# Swapping residues in an antibody against a DUF2255 family protein

The target was a DUF2255 family protein from a Chloroflexota bacterium.

Target sequence: MEIETVSRDGVVHRTIIWIVADDRDAHVRSVRGARGRWYRELRDRPEGALILAGNRVPVRGVAASDAASIELVSDLLRAKYGHRSAASTESMLTPETLPTTLRLEPA

Starting antibody Fv, with heavy (HC) and light (LC) chains each numbered sequentially: VH: EVQLVQSGAEVKKPGASVKVSCKASGYNILLYFIYWVRQAPGQGLEWIGEIYPILDETNFNEKFKSRATLTVDTSTSTAYLELSSLRSEDTAVYYCARGVFMNYWGQGTLVTVSS VL: DIQMTQSPSSLSASVGDRVTITCKASQNVNEDLAWFQQKPGKAPKGLIYSATTLQSGVPSRFSGSGSGTDFTLTISSLQPEDFATYYCQQYYSDALTFGQGTKVEIK

The two are predicted to dock like this:
């Protein structure tokens, strides 16, 4: 799945991301922590989109870096990806990545 | 306990290459960025580049991009900076640092380039 | 590249003084700013990240403030062990940049 974000200069980027969902919301976290370009751009301009099989779904990135949200998203990441890519999943559970947790809301 | 232990001081002639090692212990080297920063005598800090081992991705200060190589050997938990075509202005202490916030640093490696 | 300009370049102060060091970015870096302390002959030590968050083990006399382009490191009551050079550093852009440093001398 890709996320579409826009730079300060108006350049559109699409980045492959890991996405998890509970019953209510979709959630994302930057594997590159604060260095992730899509995370930096969405923090500057929260209006983005998910690209699902070529369809553009507008979303708004909202910080979800409270302890409860971080724990929830960490559990969802372990459940969805832990079997397929243990090392990559662990890289998304480091102290540096946790604060980059966002909830994606309908735009 | 997280530690970064660097290789010893080097003396090189202009045009040579140097390879500085940074051995990580107390954590899994794959999970964090490793940054390389240098400091010429009496000068400030200068970022050289970074490697993110889990993704095998590098990013360089453009000043060094043509001459610097960053690698990680996971079997030895060791990161390497190789700098080629050395000049006298490359004389500096070279540091490795772990993580986006650079909260763990190696002790530094003095590289002296003189004719 | 985003240039980081520190003021002053050096200062002398007495034990117990309040010391203020400023750092100005040439472009908006949001809160992606760190402060480092370096004592003579030693590796740098992280003090602050995200403009205001103290690293673990850093004394509470250190504080950071600012957002965007203008940032301040404050030492509320200077101690003899605070003799050092202090650097700011932005990690907003792909190219990391340090300020030129501020040398603090204790009278």
């Amino acid at each position: 799945m890709e996320i579409e974000t826009v730079s300060r200069d108006g350049v559109v980027h699409r980045t492959i991301i890991w996405i998890v969902a509970d019953d209510r919301d979709a959630h994302v976290r930057s594997v590159r922590g604060a260095r992730g370009r899509w995370y930096r751009e969405l923090r500057d301009r929260p209006e983005g989109a998910l690209i699902l099989a070529g369809n553009r779904v507008p979303v708004r990135g909202v910080a979800a870096s409270d302890a409860a949200s971080i724990e929830l998203v960490s559990d969802l990441l372990r459940a969805k990806y832990g079997h397929r890519s243990a090392a990559s999943t662990e890289s998304m559970l480091t102290p540096e990545t946790l604060p980059t947790t966002l909830r994606l809301e309908p735009a | 306990e997280v530690q970064l232990v660097q290789s010893g001081a080097e003396v090189k002639k202009p045009g040579a290459s140097v390879k500085v090692s940074c051995k990580a212990s107390g954590y899994n080297i794959l999970l964090y960025f490793i940054y390389w920063v240098r400091q010429a005598p009496g000068q400030g800090l200068e970022w050289i580049g970074e490697i993110y081992p889990i993704l095998d991705e590098t990013n360089f200060n453009e000043k060094f991009k043509s001459r610097a190589t960053l690698t990680v050997d996971t079997s030895t938990s060791t990161a390497y900076l190789e700098l080629s075509s050395l000049r006298s202005e490359d004389t500096a202490v070279y540091y490795c640092a772990r993580g986006v916030f650079m909260n763990y640093w190696g002790q530094g490696t003095l590289v002296t380039v003189s004719s | 590249d985003i240039q980081m300009t520190q003021s002053p370049s050096s200062l002398s102060a007495s034990v117990g003084d309040r010391v203020t060091i400023t750092c100005k970015a040439s472009q908006n870096v949001n809160e992606d700013l760190a402060w480092f302390q370096q004592k003579p002959g030693k590796a740098p030590k992280g003090l602050i990240y995200s403009a205001t968050t103290l690293q673990s083990g850093v004394p509470s006399r250190f504080s950071g403030s600012g957002s965007g382009t203008d940032f301040t490191l404050t030492i509320s009551s200077l101690q003899p062990e605070d003799f050092a050079t202090y650097y700011c550093q932005q990690y907003y852009s792909d190219a990391l940049t340090f300020g030129q440093g501020t040398k603090v001398e204790i009278k």

All structures and outcomes here came from comparing computed models, not from measurements.

Design 1. HC I54Q with HC L55Q was predicted to reduce affinity sharply compared with the starting antibody. In CDR-H2, I54 had rested against target A87 and S91, and L55 against target R32. With two glutamines, the complex could not be modelled reliably. This patch may prefer nonpolar side chains, though either swap could have caused the loss.

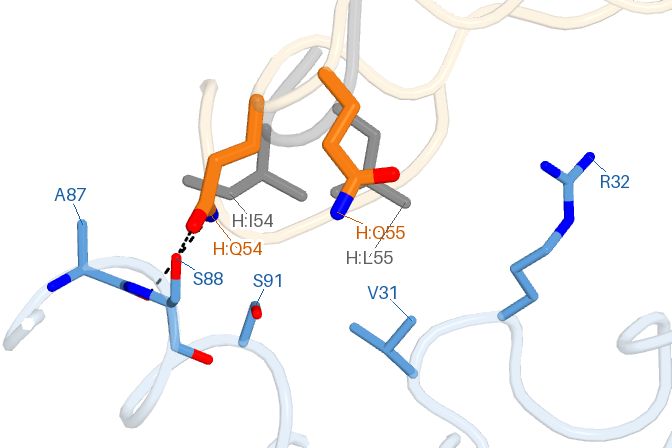
HC I54Q and L55Q near target V31, R32, A87 and S91, with old side chains gray, new ones orange and target residues blue. Only one of the repeated predictions is pictured each time, with dashes for its possible hydrogen bonds; the text counts only contacts that most of the models share.

Design 2. The HC Y52F variant was about level with the current lead in predicted binding and was not kept. The CDR-H2 tyrosine had hydrogen bonded to the backbone of target V31. Phenylalanine lost that bond but still lay against target V31 and R32, suggesting that the ring mattered more than its hydroxyl.

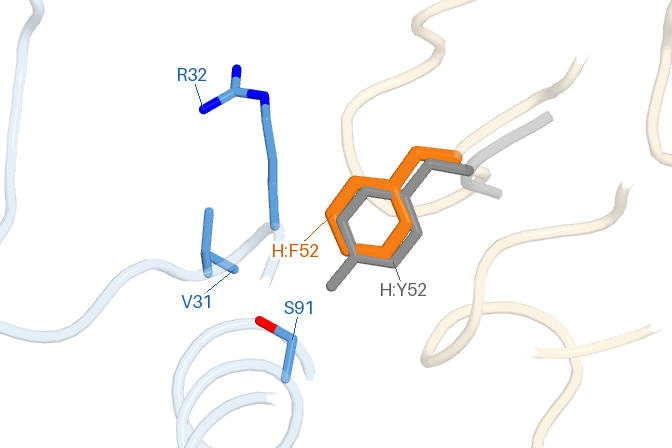
HC Y52F beside target V31, R32 and S91.

Design 3. LC D32Y plus LC Y92H amounted to a large downgrade in modelled binding. Tyrosine at 32 in CDR-L1 gave up a salt bridge to target R43. Histidine at 92 in CDR-L3 kept hydrogen bonds to target R8 and R40, but lost the packing against R8 and the contacts with target D44. Several HC contacts shifted too, so the cost may have had several sources.

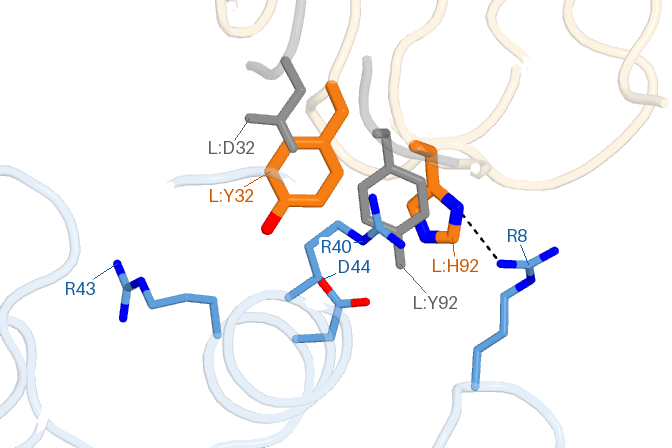
LC D32Y and Y92H among target R8, R40, R43 and D44.

Design 4. With LC D32N and LC Y91Q built in, the antibody was predicted to be an essentially unchanged partner, and the current lead stayed. Asparagine lost the salt bridge to target R43, while CDR-L3 position 91 kept its backbone hydrogen bond to target R35. The bridge thus looked dispensable, unless the second swap compensated.

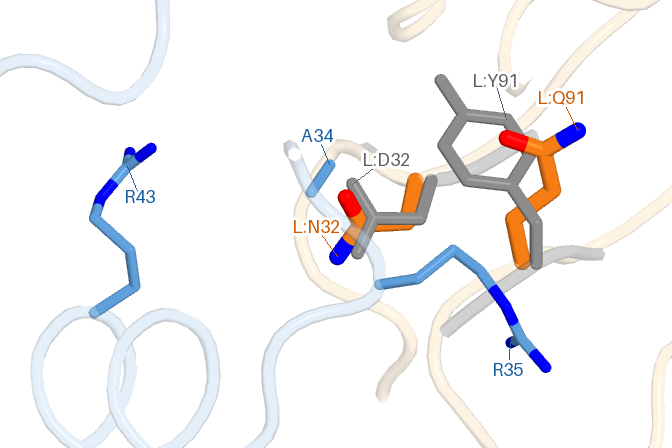
LC D32N and Y91Q near target A34, R35 and R43.

Design 5. The predicted affinity with HC I34M roughly equalled that of the current lead, which was retained. Neither side chain at this CDR-H1 position made steady contact with the target, which probably explains the indifference.

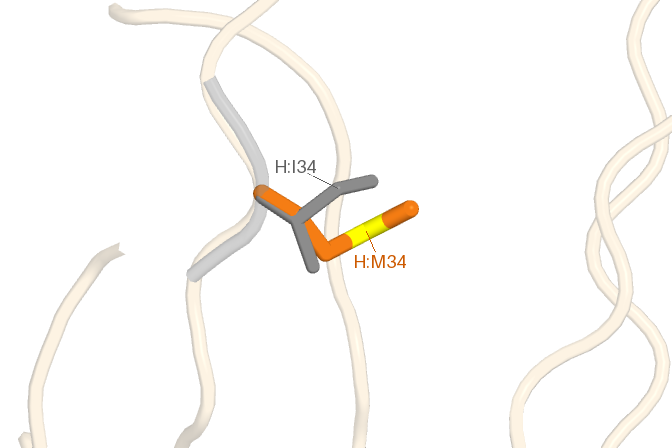
HC I34M, with no target residue close enough to draw.

Design 6. As a result of HC V100S, much of the predicted affinity was lost. The CDR-H3 valine had nestled against target R35 and E96, its backbone hydrogen bonding to E96. The variant had no dependable binding pose. Small, polar serine may lack the bulk to support that arrangement.

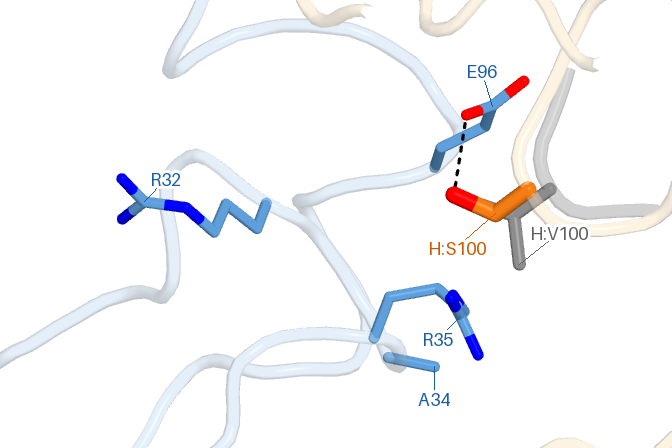
HC V100S near target R32, A34, R35 and E96.

Design 7. HC L31Y was predicted to cut affinity far below that of the current lead. The CDR-H1 leucine had sat against target E90 and S91, on a helix. Tyrosine may be too bulky there, but the variant's placement was too uncertain to confirm a clash.

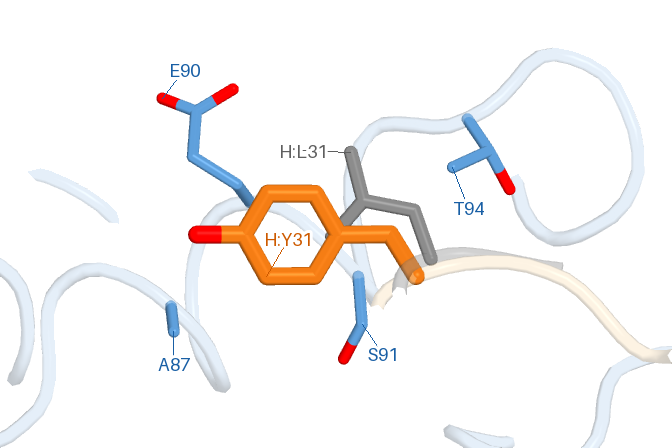
HC L31Y, laid onto the earlier design's pose, beside target A87, E90, S91 and T94.

Design 8. The LC S93G variant was much the same as the current lead in computed binding and was set aside. This CDR-L3 position hydrogen bonded to target R35 through its backbone, and glycine did likewise without a side chain.

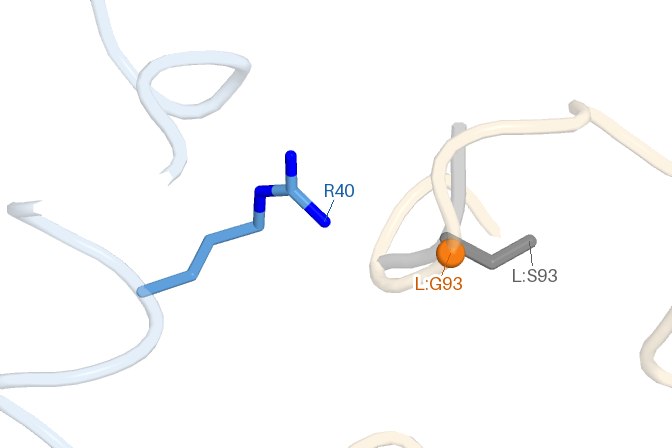
LC S93G beside target R40.

Design 9. LC Y92H alone was a major downgrade in predicted binding. Tyrosine had both hydrogen bonded to and leaned on target R8 and D44, and the histidine variant could not be placed with confidence. This swap could therefore account for the loss in design 3, perhaps because the smaller ring covers less surface.

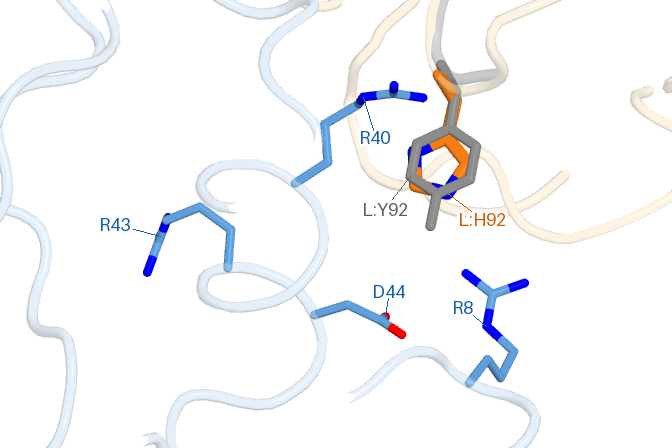
LC Y92H among target R8, R40, R43 and D44.

Design 10. With HC Y32F and HC N59T introduced, the antibody was expected to be a far looser partner. Y32 in CDR-H1 had pressed against target T94 and E96, while N59 in CDR-H2 had only grazed target R35. No trustworthy complex emerged, and the tyrosine's missing hydroxyl could not be separated from the change at 59.

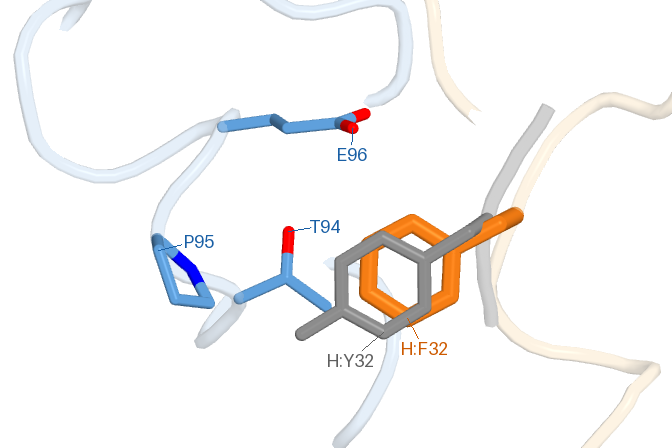
HC Y32F near target T94, P95 and E96.

Design 11. The modelled affinity from HC Y52L and HC I54H trailed that of the current lead. Leucine scarcely reached target V31 and R32, and neighboring HC L55 lost its hold on R32. Histidine gained a hydrogen bond to target S91 but stopped packing against target A87. The new bond apparently did not repay the lost contacts.

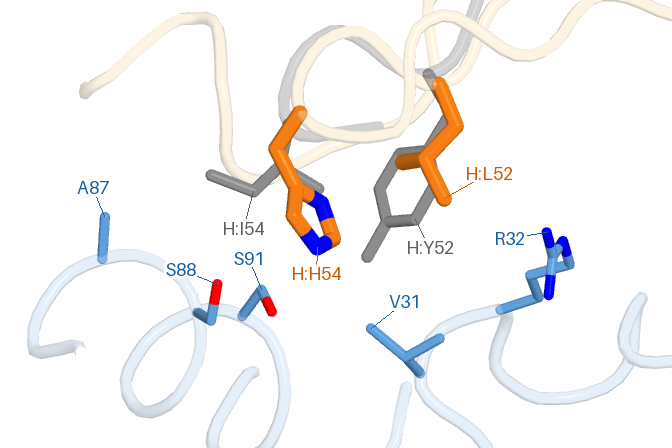
HC Y52L and I54H beside target V31, R32, A87 and S91.

Design 12. With HC G99M and LC N30R, predicted affinity fell. The CDR-H3 glycine had brushed target E96, and methionine found no steady contact. In CDR-L1, arginine traded hydrogen bonds to target R8 and D44 for a salt bridge with D44, but also lay against positively charged target R43. Charge repulsion or the added bulk at 99 could have been responsible.

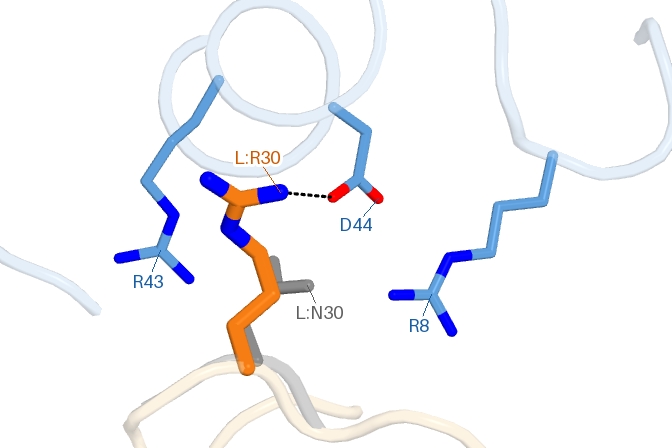
LC N30R near target R8, R43 and D44.

Design 13. HC Y52F with HC F101Y was predicted to enhance affinity, and the pair became the current lead. F52 again kept its packing against target V31 and R32 without the hydrogen bond. In CDR-H3, F101 had rested on target E96, whereas tyrosine only skimmed E96 and target A34. Since Y52F alone had been neutral, F101Y or the combination seemed responsible, though the contacts did not explain why.

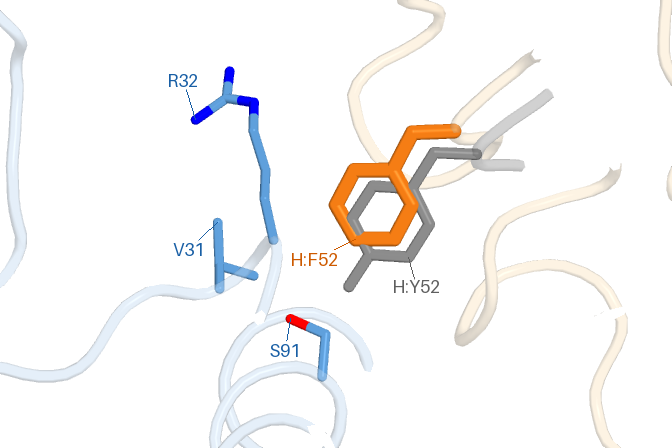
HC Y52F next to target V31, R32 and S91.

Design 14. The HC G99N variant was a much weaker predicted binder than the current lead. Both residues made only glancing contact with target E96, and HC Y32 even gained packing against target P95, so the contacts left the loss unexplained. Considering G99M as well, the loop may need glycine's small size or backbone freedom.

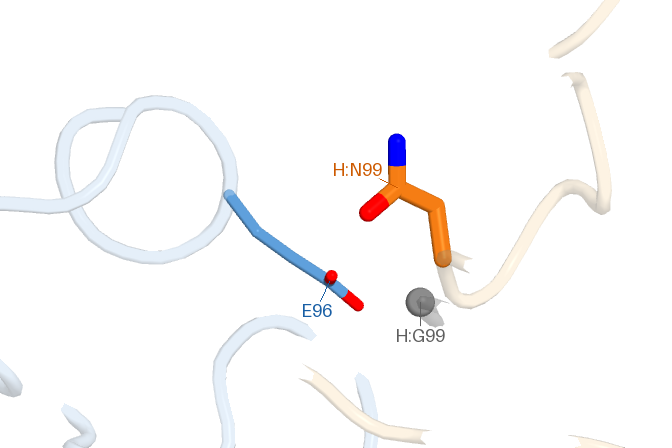
HC G99N beside target E96.

Design 15. HC Y35Q plus LC Y92W was an upgrade in predicted binding, and both swaps were carried forward. Tryptophan lost tyrosine's hydrogen bonds to target R8 and D44, but kept its packing against them and target R40 and extended it to target R43. Glutamine in CDR-H1 gave up only a faint touch on target R35. Elsewhere, HC Y101 gained a backbone hydrogen bond to target E96. A benefit from the broader ring would fit histidine's poor showing, but neither swap was tested alone.

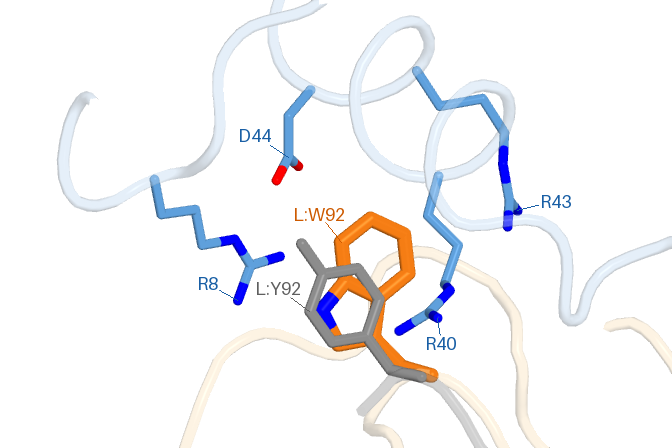
LC Y92W among target R8, R40, R43 and D44.

Design 16. With LC L96I in place, the antibody was modelled as an about equally tight partner, and the swap was dropped. Both isomers sat against target R35 from CDR-L3, so the branching seemed to matter little.

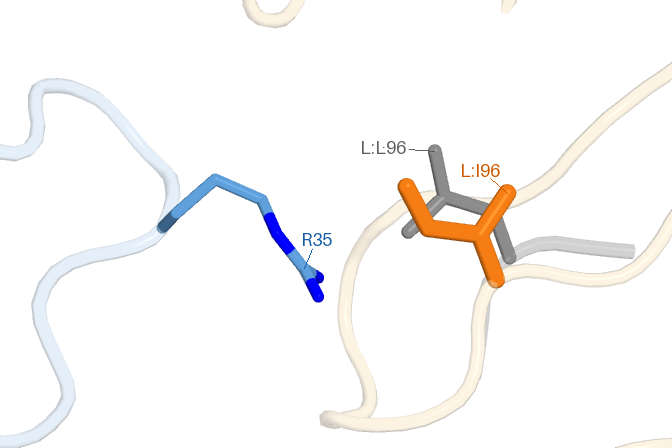
LC L96I beside target R35.

Design 17. The predicted affinity with HC Y32H fell short of the current lead's. Tyrosine had spanned target T94 and E96, while histidine held only T94. The smaller ring probably covered too little of this target loop.

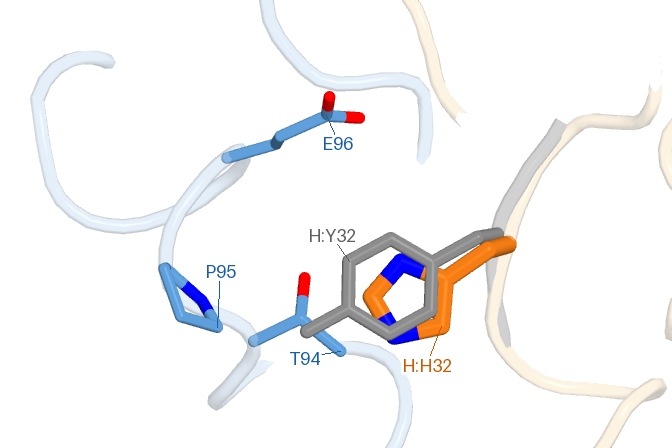
HC Y32H near target T94, P95 and E96.

Design 18. As a result of HC F33P, predicted affinity rose, and this design became the current lead. The CDR-H1 phenylalanine had lain against target R32 and R35, whereas proline merely brushed target E96. Nearby, HC F52 shifted from target V31 to R35, HC I54 added target S88, and HC L55 added target V31. Removing the large ring may have let CDR-H2 settle more snugly.

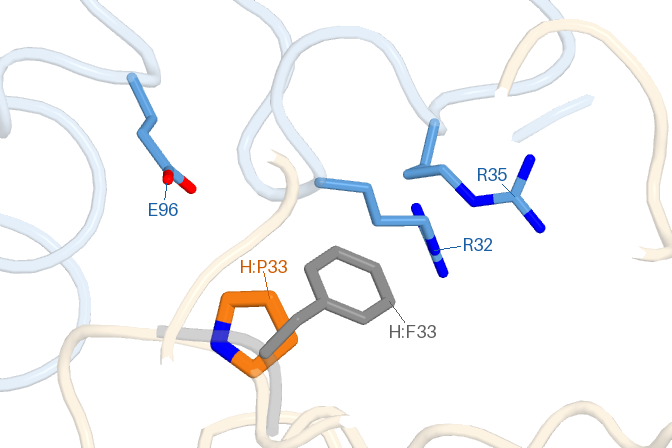
HC F33P near target R32, R35 and E96.

Design 18 was the best overall, with far stronger predicted binding than the start and a confidently modelled interface. It carried HC F33P, Y35Q, Y52F and F101Y, plus LC Y92W.

Final sequence: VH: EVQLVQSGAEVKKPGASVKVSCKASGYNILLYPIQWVRQAPGQGLEWIGEIFPILDETNFNEKFKSRATLTVDTSTSTAYLELSSLRSEDTAVYYCARGVYMNYWGQGTLVTVSS VL: DIQMTQSPSSLSASVGDRVTITCKASQNVNEDLAWFQQKPGKAPKGLIYSATTLQSGVPSRFSGSGSGTDFTLTISSLQPEDFATYYCQQYWSDALTFGQGTKVEIK

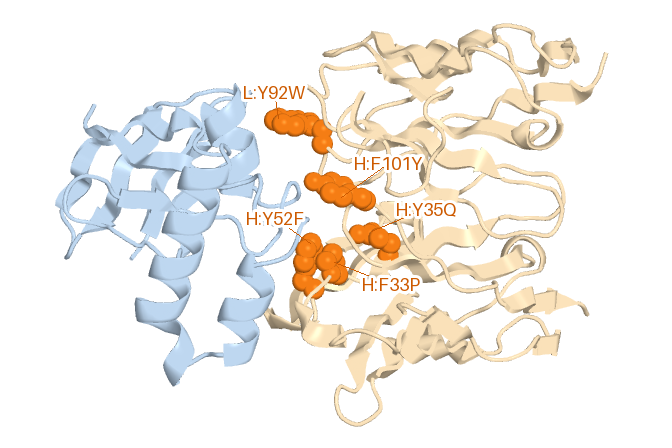
The final complex, with the target pale blue, the antibody pale orange and side chains changed from the start as orange spheres.

Against this arginine-rich site, the predictions favored broad packing alongside acidic partners. HC E50, HC E57 and LC D94 formed salt bridges with target R35, R32 and R40, respectively, though none was varied. LC positions 91, 93 and 94 held target R35 through their backbones, and the swaps tried at 91 and 93 were tolerated.

The preferred side chains were a large aromatic at LC 92, tyrosines at HC 32 and 101, an aromatic ring at HC 52, and aliphatic residues at HC 31, 54, 55 and 100. Proline at HC 33 and glycine at HC 99 were favored despite little direct contact. The models argued against histidine at LC 92 or HC 32, tyrosine at HC 31 and serine at HC 100. Less certainly, because the swaps came in pairs, they also disfavored polar residues at HC 54 and 55 and extra positive charge beside target R43.